# Shaping a minibinder for an archaeal DUF192 protein

The target is a DUF192 domain-containing protein from a Thermococci archaeon, possibly just one domain of it: MGEMVGSSEMGQGPLNPILFSLSRNCPICEVRIASSFLEKLIGLMFKKDFKGCLLIRFNRRGRRANSVHTFFMRFPIDLFFLLDMNVVEIRRGIRPWRVVSPSEPCDSVIESRCDSLDLKVGERLAVLYP

The starting minibinder has 72 residues: MIVFEKKEDGSLLIIRDEEVGLYLEISYDEDKGRFEAYIERGNEVIAFTADTREELEEKMEKAMKKLGIIPQ

This is the structural model for those sequences.
Amino acid sequence: MGEMVGSSEMGQGPLNPILFSLSRNCPICEVRIASSFLEKLIGLMFKKDFKGCLLIRFNRRGRRANSVHTFFMRFPIDLFFLLDMNVVEIRRGIRPWRVVSPSEPCDSVIESRCDSLDLKVGERLAVLYP
Amino acid sequence: MIVFEKKEDGSLLIIRDEEVGLYLEISYDEDKGRFEAYIERGNEVIAFTADTREELEEKMEKAMKKLGIIPQ
Repeated sequence: MGEMVGSSEMGQGPLNPILFSLSRNCPICEVRIASSFLEKLIGLMFKKDFKGCLLIRFNRRGRRANSVHTFFMRFPIDLFFLLDMNVVEIRRGIRPWRVVSPSEPCDSVIESRCDSLDLKVGERLAVLYP
Repeated sequence: MIVFEKKEDGSLLIIRDEEVGLYLEISYDEDKGRFEAYIERGNEVIAFTADTREELEEKMEKAMKKLGIIPQ
């Protein structure tokens, strides 16, 4: 396994969790996890830049009820909808000021900068905590 | 509850969650040619207008920081 993606080698602060591909047995990127309602609502709003990815867990499994918004985003993003940490639906190049409703059942979603993650439907993922 | 709607009345975004005491509404006033925004967190209220989407984004970010919704 190579060096951790998205981590600063110079930093001495707390290590962030890592998104890991079980299918490829390799780290993907540093991941931030939105847990509270406000964290999930805010997501990447107002960010001028963003590296790594954001994982948003929905309260329950569902389809249209697990919609994602891009209001106040400053860059387009890719969306990877997950069910039990398996990629079930991918939406790329979502521009700001949009709402995206998944068509597949899901319980979470990963948001990232466009073309920053090379994930495929069916890929199995995990979060590695420090 | 998040309500995302484009309506003839100009409403663009309504967010409400009574548990965290949040209410947010953004609309576009066609007659005045501007955005109008209202945000409430707990007992605090901020209302403002913006002539452009860029100004709306800037003012909303400041409002959310002042209300403690996002960090300073």

The site is largely hydrophobic and rich in aromatic rings. The binder's strands meet target Phe37, Leu41, Phe71 and Phe72, while its helix lies against target Met45, Phe46, Phe72 and Trp97 and forms a salt bridge with target Arg74.

All structures and binding outcomes here are predictions, with no affinity measurements behind them. Each mutant is built from, and compared with, the incumbent, the best design so far. Residues belong to the binder unless marked as the target's.

## Mutant 1

Q: What does threonine in place of Ile26 do?

A: It is predicted to impair binding and is dropped. Ile26, on strand 3, rests against target Phe72, whereas the mutant has no reliable bound pose. A polar hydroxyl probably suits this aromatic surface poorly.

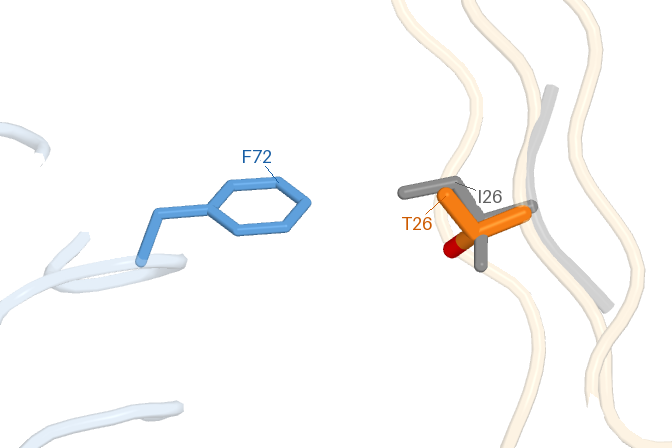
Threonine (orange) in place of Ile26 (gray), overlaid on the incumbent's pose beside target Phe72 (blue). Dashes in these pictures mark polar contacts in a single prediction; only those that persist from model to model count as bonds in the text.

## Mutant 2

Q: How does methionine in place of Leu56 fare?

A: It outperforms the start in silico and becomes the incumbent. Both side chains reach target Phe72 and Trp97 from the helix. Leu12 gains target Phe71 as Phe4 loses it, and Phe35 gains target Trp97. Flexible, unbranched methionine may let the surrounding residues settle more closely.

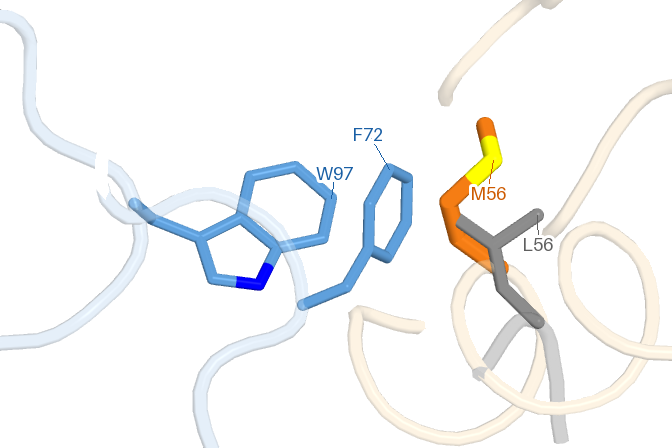
Methionine in place of Leu56, with target Phe72 and Trp97.

## Mutant 3

Q: What follows from glutamine in place of Arg53 and threonine in place of Glu57?

A: This helix pair is predicted to improve binding and is kept. Gln53 still touches target Trp97 but removes a positive charge near target Arg98. Thr57 gives up a hydrogen bond to target Trp97 and adds target Phe46 and Arg74 alongside Phe72. Reduced repulsion or broader packing could be responsible.

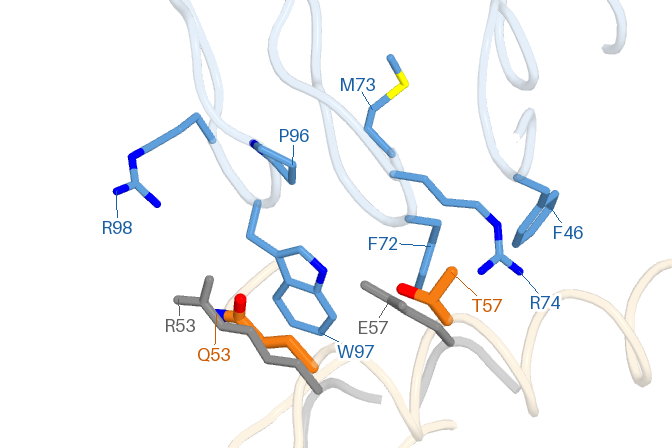
Gln53 and Thr57 substitutions, with target Phe46, Phe72, Arg74, Trp97 and Arg98.

## Mutant 4

Q: What about serine in place of Phe4, glutamate in place of Leu22 and tyrosine in place of Met56?

A: The mutant underperforms in silico, so the incumbent stays. Loop position 4 loses target Ser67, His69 and Val99, and strand position 22 shifts from target Phe37 to Leu38. Tyr56 retains methionine's partners. Lost hydrophobic packing is a plausible cost.

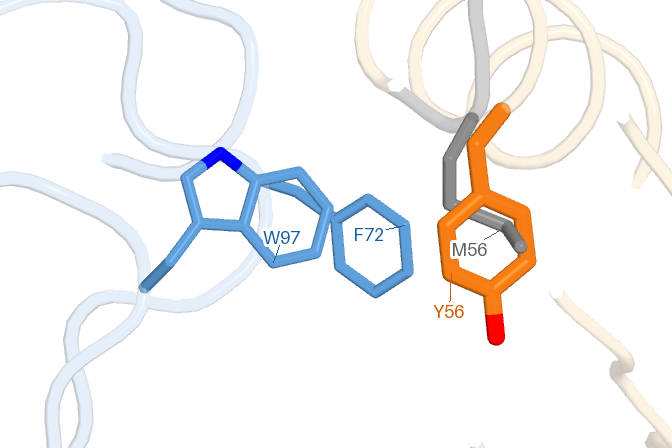
Tyrosine in place of Met56, with target Phe72 and Trp97.

## Mutant 5

Q: What happens with glutamate in place of Phe4 and aspartate in place of Lys7?

A: Predicted binding is essentially unchanged, and neither is kept. Position 4 again loses its contacts, while loop position 7 has no stable ones either way. Glu5 picks up target Val99, perhaps compensating.

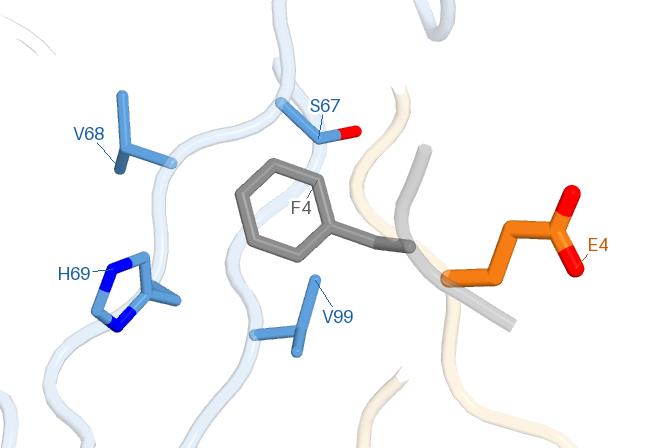
Glutamate in place of Phe4, with target Ser67, His69 and Val99.

## Mutant 6

Q: How do leucine in place of Glu5, tyrosine in place of Phe35 and alanine in place of Met60 fare?

A: Together they outperform the incumbent in silico and carry forward. Leu5 makes no lasting contact, Tyr35 on strand 4 keeps target Trp97, and Ala60 on the helix keeps target Phe46 and Phe72.

Nearby, Glu58 gains a salt bridge to target Arg74, Ile26 reaches target Phe71, and Met64 takes over target Phe72 from Met56. Small alanine may let the helix approach more closely, though its effect is not isolated.

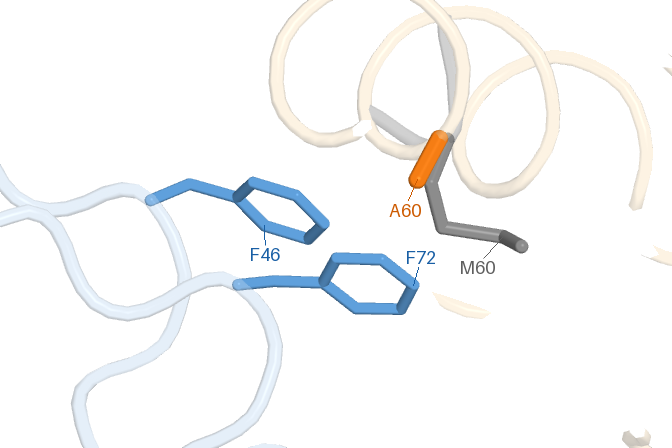
Alanine in place of Met60, with target Phe46 and Phe72.

## Mutant 7

Q: What comes of methionine in place of Asp17, tryptophan in place of Met56 and aspartate in place of Glu61?

A: They are predicted to impair binding severely and are discarded. The original residues touch target Phe37, Trp97 and Phe46, respectively, but the mutant cannot be placed with confidence. Tryptophan may crowd the interface, or shorter aspartate may miss Glu61's salt bridge to target Arg74.

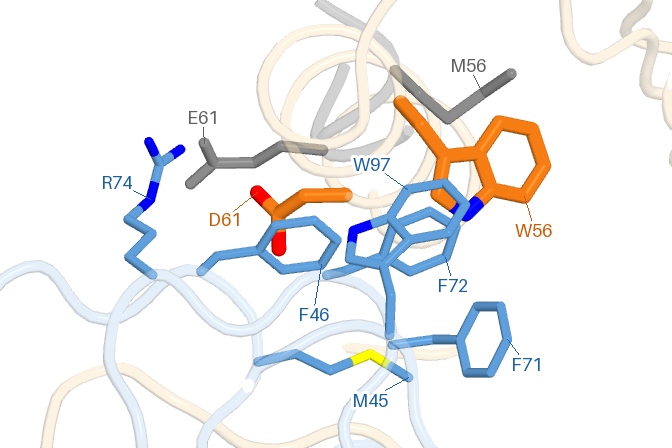
Trp56 and Asp61 substitutions on the incumbent's pose, with target Phe46, Phe72, Arg74 and Trp97.

## Mutant 8

Q: What do aspartate in place of Glu58 and isoleucine in place of Ala60 do?

A: In silico, the pair underperforms and is dropped. Both positions keep their partners, including the salt bridge, yet Ile26, Met64 and Ile69 lose target Phe71, Phe72 and Ile42, respectively. Bulkier isoleucine may prop the surfaces apart.

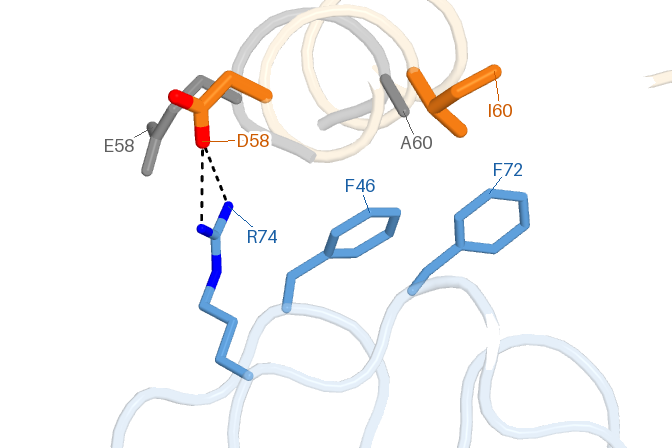
Asp58 and Ile60 substitutions, with target Phe46, Phe72 and Arg74.

## Mutant 9

Q: How does asparagine in place of both Met1 and Asp17 fare?

A: It is predicted to improve binding, giving a new incumbent. Position 1 loses a glancing contact with target Phe37, while position 17, on strand 2, stays against that ring without its charge. The contacts do not explain the gain.

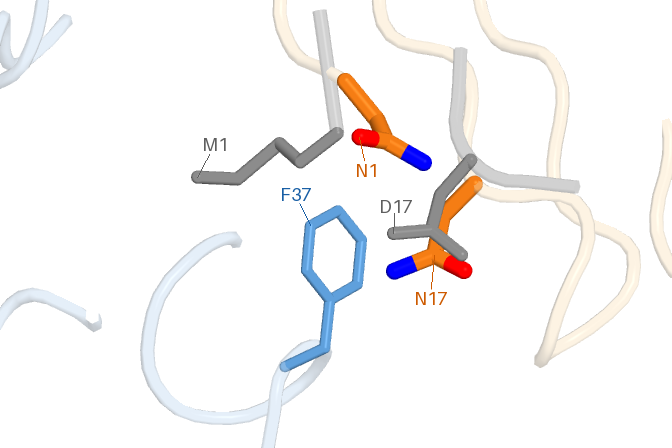
Asn1 and Asn17 substitutions, with target Phe37.

## Mutant 10

Q: What happens with valine in place of both Ile15 and Ile26?

A: The mutant underperforms badly in silico and is rejected. Ile15 covers target Phe37 and Leu41, and Ile26 covers target Phe71, Phe72 and Trp97. With both shortened, no dependable pose emerges, perhaps because strand packing loosens in this particular sequence.

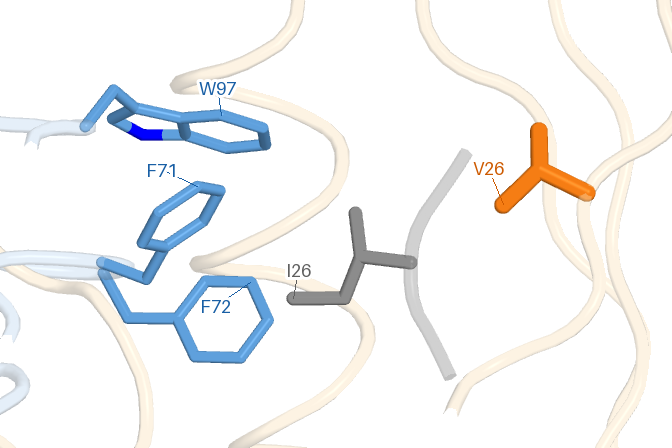
Valine in place of Ile26 on the incumbent's pose, with target Phe71, Phe72 and Trp97.

## Mutant 11

Q: What about alanine in place of Thr49, aspartate in place of both Glu58 and Lys62, and phenylalanine in place of Met64?

A: This mutant outperforms the incumbent in silico and replaces it. Phe64, on the helix, keeps target Phe46 and Phe72 and adds target Met45. Asp58 preserves the salt bridge, and positions 49 and 62 stay off the interface. Aromatic packing is a likely contributor, but the credit belongs to the set.

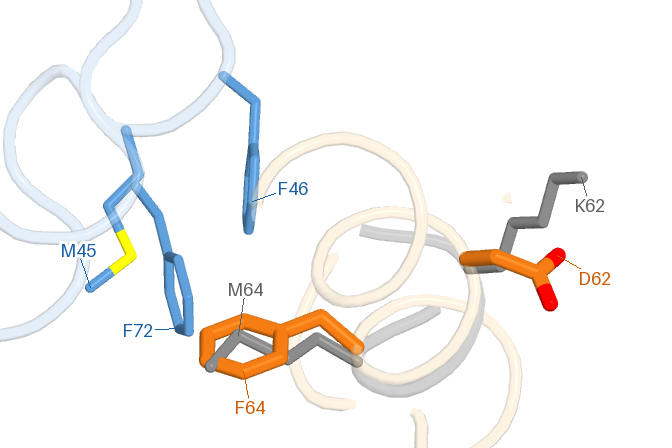
Phe64 and Asp62 substitutions, with target Met45, Phe46 and Phe72.

## Mutant 12

Q: On this incumbent, what does valine in place of both Ile15 and Ile26 do?

A: Again the pair is predicted to impair binding sharply and is dropped. The isoleucines hold the same target residues as before, and the mutant's placement is again uncertain.

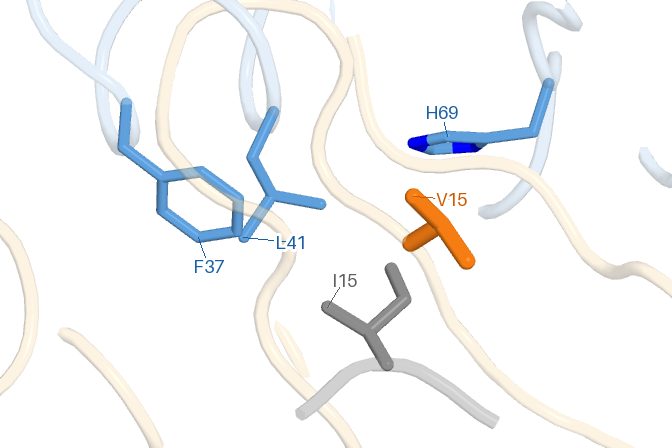
Valine in place of Ile15 on the incumbent's pose, with target Phe37, Leu41 and His69.

## Mutant 13

Q: What follows from isoleucine in place of Leu12, alanine in place of Leu13, histidine in place of Leu24 and tryptophan in place of Met56?

A: The set underperforms by a wide margin in silico and is discarded. In the incumbent, Leu12 and Leu13 meet target Phe71, Leu12 and Met56 meet target Trp97, and Leu24 grazes target Phe72. The mutant yields no trustworthy pose, possibly through thinner strand packing or crowding at position 56.

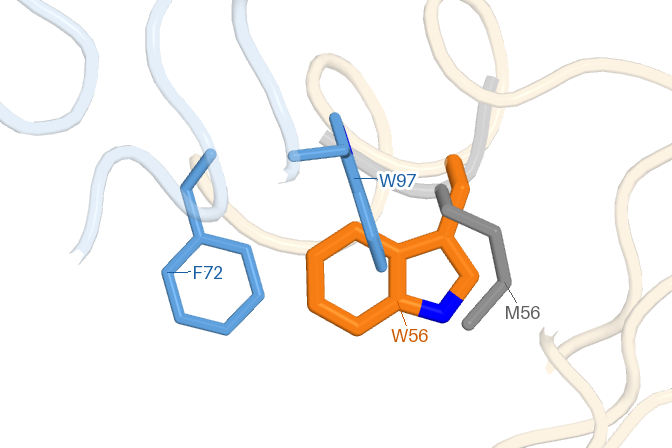
Tryptophan in place of Met56, with target Phe72 and Trp97.

## Mutant 14

Q: How do glutamate in place of Phe4, arginine in place of Ile14, and valine in place of both Ile15 and Ile26 fare?

A: They roughly match the incumbent in silico and are not adopted. Both valines keep the isoleucines' partners, Glu4 loses target Ser67 and Val99, and position 14 stays out of contact. Thr57 gains a hydrogen bond to target Trp97. The valine pair's cost evidently depends on context, in a way these contacts do not clearly explain.

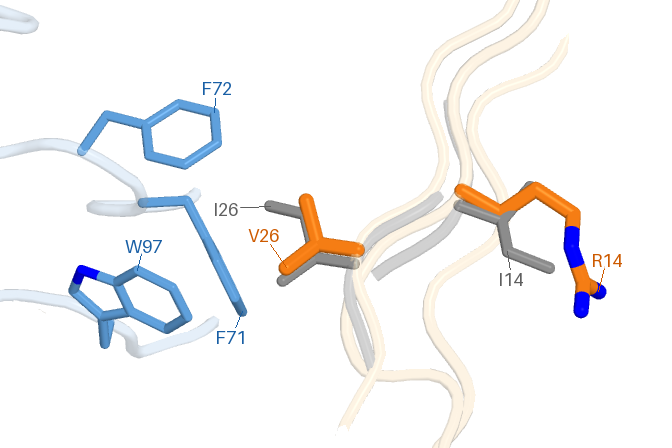
Val26 and Arg14 substitutions, with target Phe71, Phe72 and Trp97.

## Mutant 15

Q: What do arginine in place of Glu44 and glutamate in place of Lys66 do?

A: Predicted binding holds level, and the incumbent stays. Neither position, on strand 5 and the helix respectively, steadily touches the target before or after, which may be why charge reversal is tolerated.

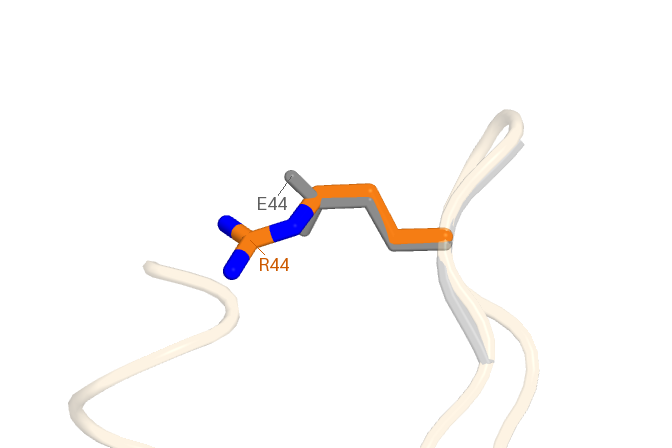
Arginine in place of Glu44, with no target residue near enough to draw.

## Mutant 16

Q: What comes of isoleucine in place of Tyr35 and valine in place of Ala60?

A: The substitutions are predicted to impair binding and are dropped. Both keep their partners, but packing shifts elsewhere. Leu13 and Leu24 gain target Phe72, while Leu12, Ile15 and Ile26 lose target Trp97, Phe37 and Phe71, respectively. As in mutant 8, a branched residue at position 60 may disturb the fit.

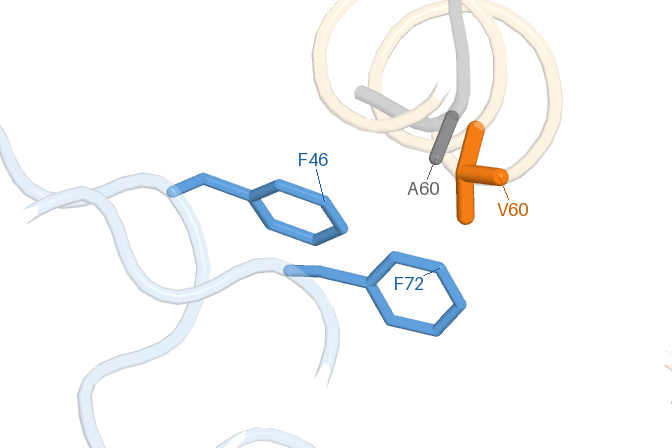
Valine in place of Ala60, with target Phe46 and Phe72.

## Mutant 17

Q: What about valine in place of Ile15, phenylalanine in place of Tyr23 and glycine in place of Asn43?

A: The mutant performs about equally in silico and is not kept. Val15 still reaches target Phe37 and Leu41, and the other two positions remain off the interface.

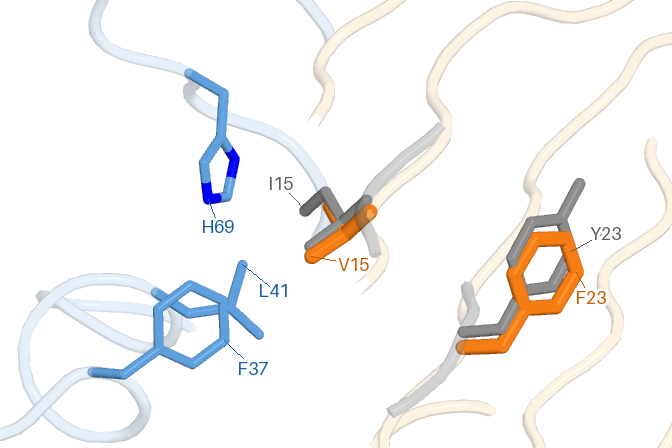
Val15 and Phe23 substitutions, with target Phe37, Leu41 and His69.

## Mutant 18

Q: What happens with valine in place of Ile15 and methionine in place of Phe48?

A: Predicted binding scarcely moves, leaving the incumbent in place. Val15 keeps its partners, and position 48, on strand 5, makes no stable contact either way. Valine seems adequate at position 15 alongside Ile26.

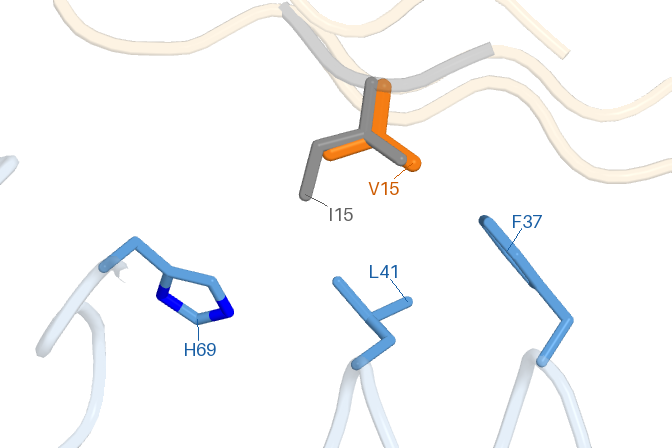
Valine in place of Ile15, with target Phe37, Leu41 and His69.

## The final design

Mutant 11 is best overall and far outperforms the start in silico. It accumulates the substitutions of mutants 2, 3, 6, 9 and 11.

Its sequence: NIVFLKKEDGSLLIIRNEEVGLYLEISYDEDKGRYEAYIERGNEVIAFAADTQEEMTDKAEDAFKKLGIIPQ

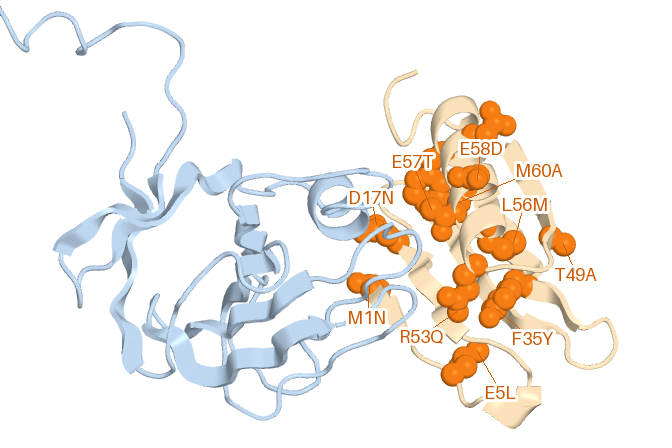
The final complex, with the target pale blue, the binder pale orange and side chains that differ from the start as orange spheres.

## What this target wants

The predictions favor broad hydrophobic cover for the target's aromatic rings. On the strands, aliphatic Leu12, Leu13 and Ile26 gather around target Phe71, while isoleucine or valine at position 15 meets target Phe37 and Leu41. Tyr35 and flexible Met56 sit against target Trp97. Small Ala60 and aromatic Phe64 share target Phe46 and Phe72, and loop residues Ile69 and Ile70 cover target Ile42.

Around this core, the favored designs carry neutral polar Asn17, Gln53 and Thr57, with acidic residues at 58 and 61 pairing with target Arg74.

The predictions argue against polar threonine at 26 and, in most contexts tried, shortening both 15 and 26. Large aromatics at 56, branched residues at 60 and positive charge near target Arg98 also look best avoided, although that evidence comes from mutants with several substitutions.